Student: The target is a type II toxin-antitoxin system RelE/ParE family toxin from Gammaproteobacteria: MSNDDTEYTFKPVNAQALKALRSLPEWVQVAFVHALDSVFYGVDPGMPIVHLTSIGPGVVELKINGRPAYRCVYRSKAPGQVDLLHAFVKTCQGPDKKNMATATSRYKLL

The starting nanobody, numbered sequentially along its chain, is: QLQLVETGGGLVKPGGSLRLSCVVSGFSVRNSMIAWVRQAPGKELEWVSTIVASFELTYYEDSVRGRFTISTDNAKNTLYLQMSSLKPEDTAVYYCARASGVISPGFSGADPWGQGTQVTVSS

Computed backbone of the complex, before any changes:
Amino acid sequence: MSNDDTEYTFKPVNAQALKALRSLPEWVQVAFVHALDSVFYGVDPGMPIVHLTSIGPGVVELKINGRPAYRCVYRSKAPGQVDLLHAFVKTCQGPDKKNMATATSRYKLL
Amino acid sequence: QLQLVETGGGLVKPGGSLRLSCVVSGFSVRNSMIAWVRQAPGKELEWVSTIVASFELTYYEDSVRGRFTISTDNAKNTLYLQMSSLKPEDTAVYYCARASGVISPGFSGADPWGQGTQVTVSS
């Protein structure tokens, strides 16, 4: 990153995205924000991911596996640009239609 | 060129208060994850608190939770640590650092930027 980063974005897309992240246990919030910070600086997020190309270019899901499992969806088109779209507890096997719809609707705000 | 300059340390009695400042140049505190860490004599570097300003998120090491408050003034590109109810075990050199992934317990170290500011809590 340069000495002047006023053109950069590192934020939740809206208050609802922030609220979704804050609803998770603190250690999960910390792990996801750490991953997002890494992405902002162009560094590997250090956890499993899935590209959500059906939502849009640059949309990625971060994964914390376990019981319970957690997910975090962000959009980044380049280093220096990260928008948090959604975060949630994974409650089902396979596709999570409700949470994907939420992430999709927030992607459209970009 | 990245610089972080800590000020505001000093000698204070137990139960007292102190406000540390960290003036940042070369990057934006608003778009960054920034932490206070400290090192007591003969001890390893210890994480104290982290702020992620644009997410409005703050985190604290358990022994300071409720006594210390981390905040930013984005217009001045400055980070603060308001310390209250200070104890002798808070005695340390305090550093601010861009938190390269260190937000919470299990701190593995961020590189301190600058010389730090000495806080001494003594009766």

How does it sit?

Tutor: All structures and outcomes here are computed rather than measured. In the binder's CDR2, F55 nestles among target F10, K11, P12, L21, L36 and L84, with V52, S54, E56, L57 and Y59 extending the contact. CDR1 meets target D37, while CDR3 reaches target V30, H34 and Y41.

Student: Binder E56 hydrogen-bonds through its backbone to target R22, and L57 rests against target L18 and R22. What do E56Y and L57Q do?

Tutor: The modelled interface deteriorates sharply, and no reliable pose emerges. Polar glutamine may suit leucine's partly greasy surroundings poorly, though either swap could be responsible.

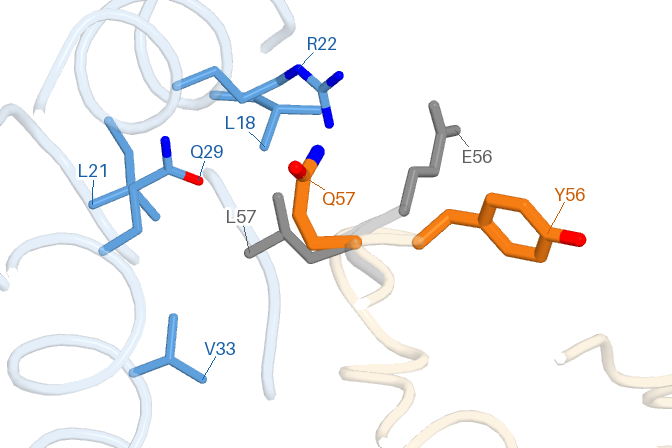
E56Y and L57Q are overlaid on the earlier pose near target L18 and R22, with old side chains gray, new ones orange and target residues blue. Here and below, any dashes link polar atoms that lie close in one sampled model; the text goes by what most predictions agree on, which may be fewer bonds.

Student: What about Y59N with I103L? The tyrosine contacts target E26 and V30 and hydrogen-bonds to Q29; the isoleucine also meets V30.

Tutor: They are predicted to diminish binding greatly. The variant cannot be placed with confidence; perhaps asparagine is too short to replace the ring's packing.

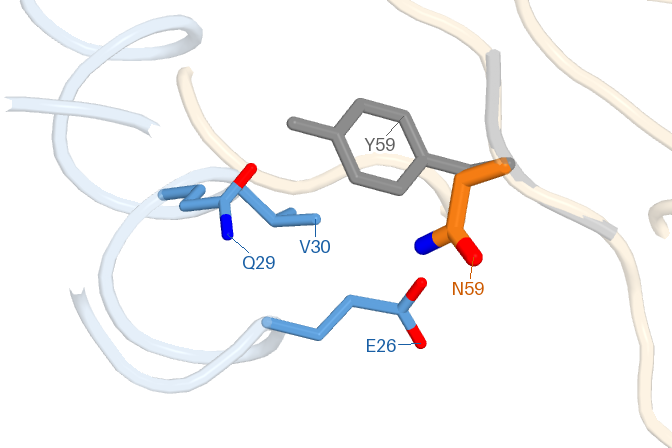
Y59N is overlaid on the earlier pose beside target E26, Q29 and V30.

Student: And G26Q with A99K, where neither original residue steadily touches the target?

Tutor: The pair is predicted to be neutral, so the starting design stays. The lysine only grazes target D37, apparently gaining little from their opposite charges.

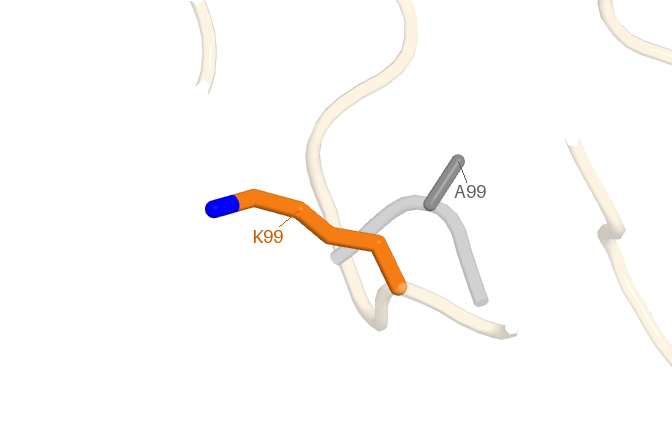
A99K is shown with no target residue close enough to draw.

Student: Binder S54 hydrogen-bonds to target F10's backbone and touches K11, while binder G101's backbone bonds to target H34. How do S54F and G101T fare?

Tutor: They are predicted to be strongly deleterious, leaving no dependable pose. Phenylalanine lacks serine's hydroxyl, and threonine may restrict a backbone that needs glycine's freedom.

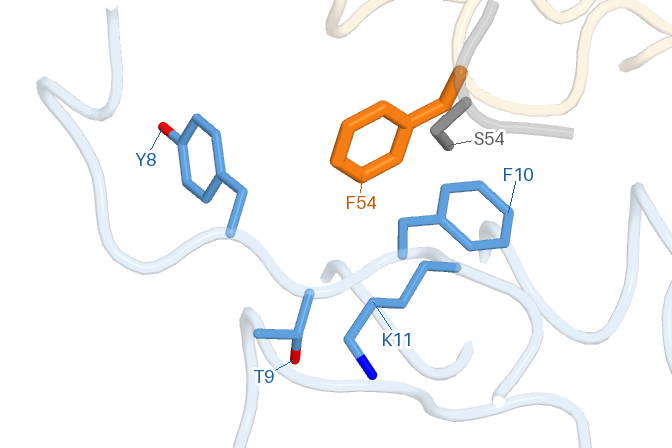
S54F appears beside target Y8, T9, F10 and K11.

Student: What of M33I and I103G? The methionine lies against target D37, the isoleucine against target V30.

Tutor: Predicted binding is about unchanged, and neither is kept. Binder I33 still meets D37, and binder V102 takes over at V30, which may offset contacts lost elsewhere.

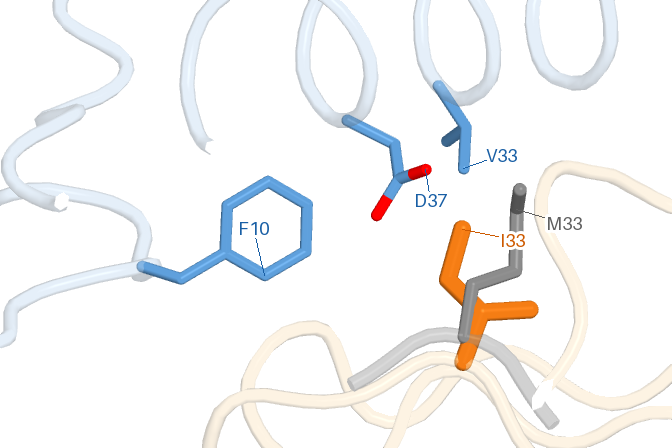
M33I is shown with target F10, V33 and D37.

Student: Binder F55 fills the pocket around target F10, and R98 leans on target Y41. What happens with F55V and R98K?

Tutor: This variant is predicted to be neutral and is set aside. Valine reaches only target P12 and L18, but the pose shifts: the lysine hydrogen-bonds to Y41, and both it and CDR1 meet target Y8. Those gains may compensate for the missing ring.

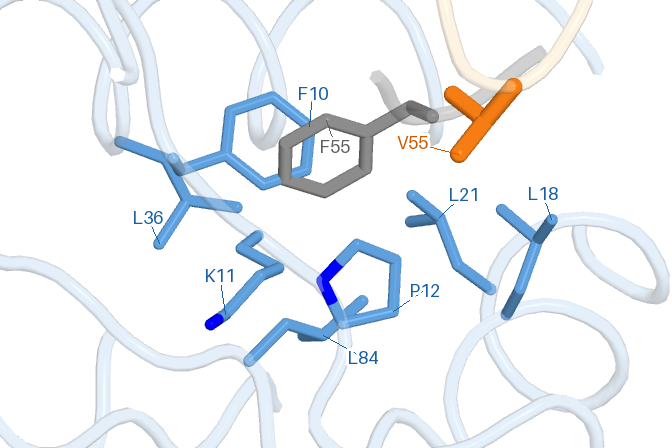
F55V appears among target residues including F10, P12 and L18.

Student: And S32H with A99G? The serine just brushes target Y41, and the alanine has no steady partner.

Tutor: The modelled interface improves, making this the best design so far. Histidine hydrogen-bonds to target D5 and packs against Y8 and F40, so its polar ring plausibly reaches a patch that serine could not. Glycine only skims target D37 and Y41, but its share cannot be separated. Binder L57 also moves onto target Q29 and V33.

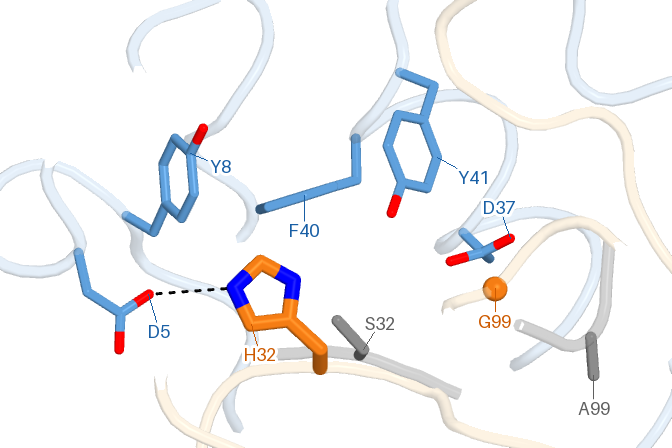
S32H and A99G are shown with target D5, Y8, D37, F40 and Y41.

Student: In that design, binder G26 and F27 lightly touch target N3 and D5, respectively. What do G26V and F27T do?

Tutor: They are predicted to diminish binding. Neither new residue holds a contact, and binder Y59 loses a hydrogen bond to target H34, suggesting that changes at the edge can alter how the binder sits.

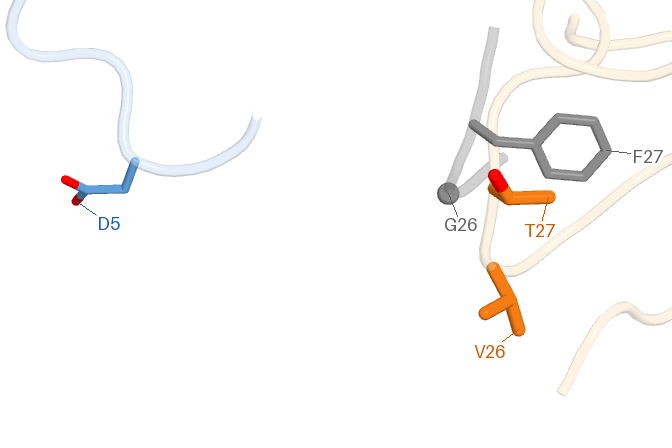
G26V and F27T appear near target D5.

Student: Binder S100 and V102 have no stable target contacts. How about S100N with V102S?

Tutor: Together they are predicted to boost binding, and both carry forward. Asparagine grazes target D37, Y41 and V43, while serine has no steady partner. New hydrogen bonds link binder H32 and the G99 backbone to target Y41, and the G101 backbone to target D37. The benefit may come from a better-seated CDR3.

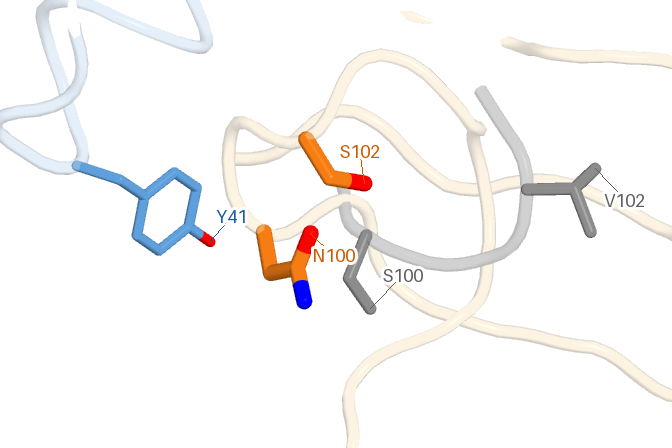
S100N and V102S are shown with target Y41.

Student: Binder M33 now lies across target V33, H34 and D37, and I103 brushes target H34. What follows from M33V with I103G?

Tutor: The modelled interface deteriorates greatly. The new valine meets target F10 and D37, glycine skims H34 and S38, and CDR2 loses contacts along that helix. Valine may be too short to cover methionine's patch, although the swap is not isolated.

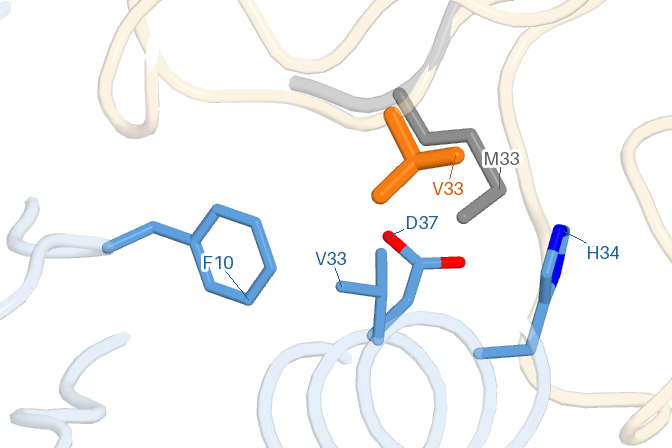
Binder M33V appears beside target F10, V33, H34 and D37.

Student: And I103G with S104I? Binder I103 has that faint contact with target H34, and S104 has nothing steady.

Tutor: This pair is predicted to be beneficial, giving a new best design so far. Both new residues merely graze H34, so the contacts do not explain the gain.

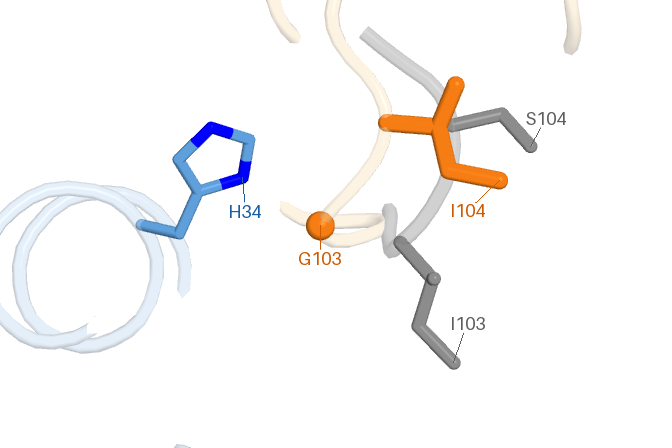
I103G and S104I are shown near target H34.

Student: Binder L57 sits against target Q29, V30 and V33, while I104 skims target H34. What about L57N and I104F?

Tutor: Predicted binding diminishes steeply, with no trustworthy pose. As with glutamine earlier, an amide at position 57 may be a poor substitute for hydrophobic packing, though the bulky phenylalanine could contribute.

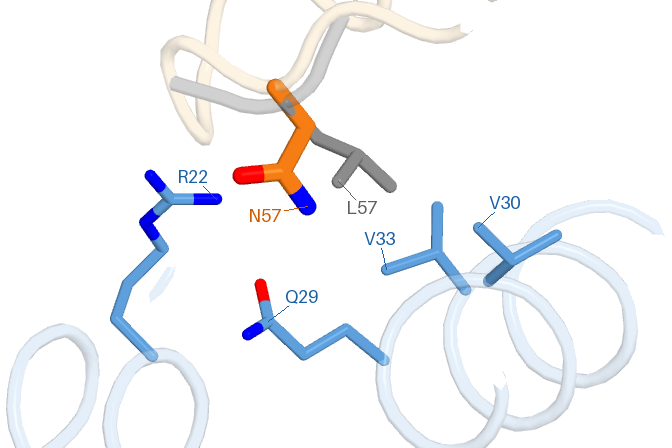
L57N is overlaid on the earlier pose near target R22, Q29, V30 and V33.

Student: How do R98Y and N100R fare? Binder R98 both packs against and hydrogen-bonds to target Y41, and N100 brushes target D37, Y41 and V43.

Tutor: They are predicted to be highly deleterious. The new arginine rests on Y41, but the tyrosine hardly reaches it, and binder G101 loses a backbone bond to target S38. Arginine at 100 apparently cannot stand in for arginine at 98.

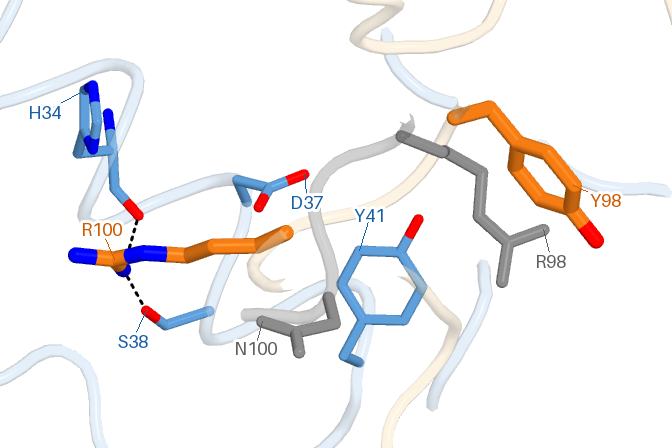
R98Y and N100R appear with target H34, D37, S38 and Y41.

Student: Binder G99 bonds through its backbone to target Y41, next to N100's light contacts. What if G99A and N100S restore the starting residues?

Tutor: The modelled interface deteriorates severely. That bond disappears, as does G101's to target S38, and both restored residues make only glancing contacts. This fits the idea that glycine and asparagine help position the loop's backbone.

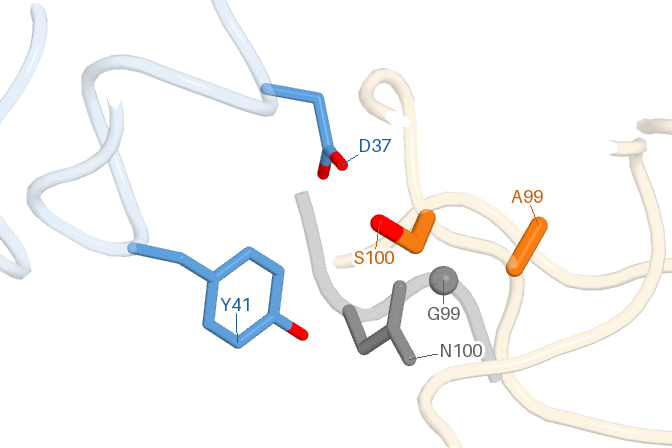
G99A and N100S are shown beside target D37 and Y41.

Student: And M33Y with L57Q? The methionine covers target V33, H34 and D37, and the leucine target Q29, V30 and V33.

Tutor: These swaps are predicted to diminish binding drastically, and the pose becomes uncertain. A rigid tyrosine may crowd the helix while glutamine weakens hydrophobic packing.

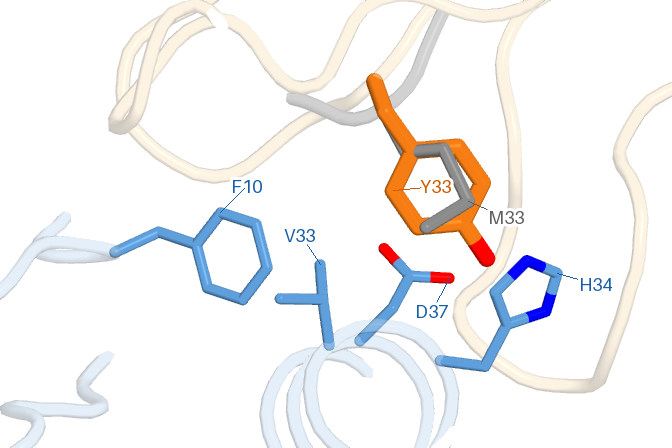
Binder M33Y is overlaid on the earlier pose near target F10, V33, H34 and D37.

Student: What about G26E with G99V? The first glycine grazes target N3, and the second has its backbone bond to target Y41.

Tutor: The variant is predicted to be deleterious. Glutamate finds no steady partner, valine only brushes target D37, and binder positions 98 and 99 lose their hydrogen bonds to Y41. As with alanine, a side chain at 99 may disturb this loop arrangement.

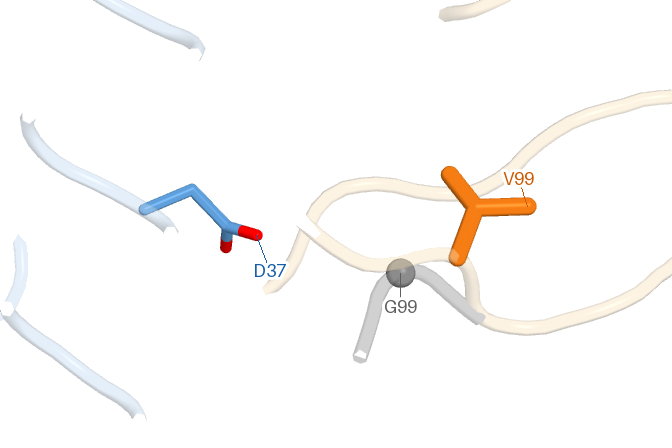
G99V appears near target D37.

Student: Which design is best overall?

Tutor: The one carrying S32H, A99G, S100N, V102S, I103G and S104I. Its modelled interface improves greatly over the start and is predicted with confidence: QLQLVETGGGLVKPGGSLRLSCVVSGFSVRNHMIAWVRQAPGKELEWVSTIVASFELTYYEDSVRGRFTISTDNAKNTLYLQMSSLKPEDTAVYYCARGNGSGIPGFSGADPWGQGTQVTVSS

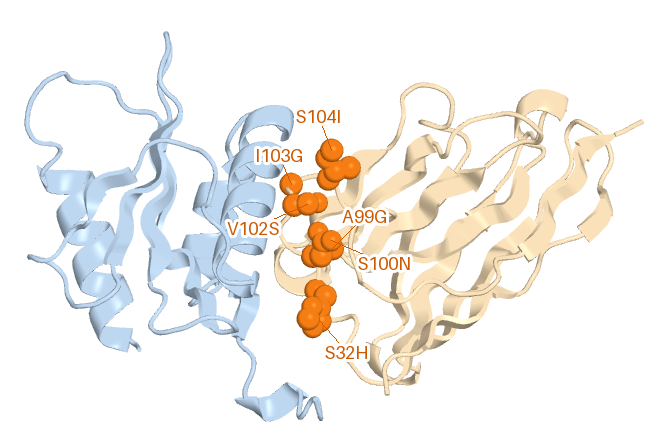
The final complex shows the target in pale blue and the binder in pale orange, with side chains that differ from the start as orange spheres.

Student: So what does this target want from a binder?

Tutor: The predictions favor hydrophobic packing from CDR2: V52 and F55 around target F10, and L57 along the helix bearing target V30 and V33. Beside them, they favor small, hydrogen-bonding S54, aromatic Y59 and long, flexible M33. Valine at 55 and isoleucine at 33 are tolerated in paired swaps on the starting design, without gain.

Around target D37, S38, F40 and Y41, they favor a polar ring at binder 32, arginine at 98, and glycines at 99 and 101 offering backbone hydrogen bonds. Binder N100, S102, G103 and I104 hardly touch the target and may help through loop shape.

They argue against amides at binder 57 or 59, bulk at 54, valine or tyrosine at 33, tyrosine at 98, and replacing G99 or G101. Since the swaps come in pairs, each single-position preference remains an inference.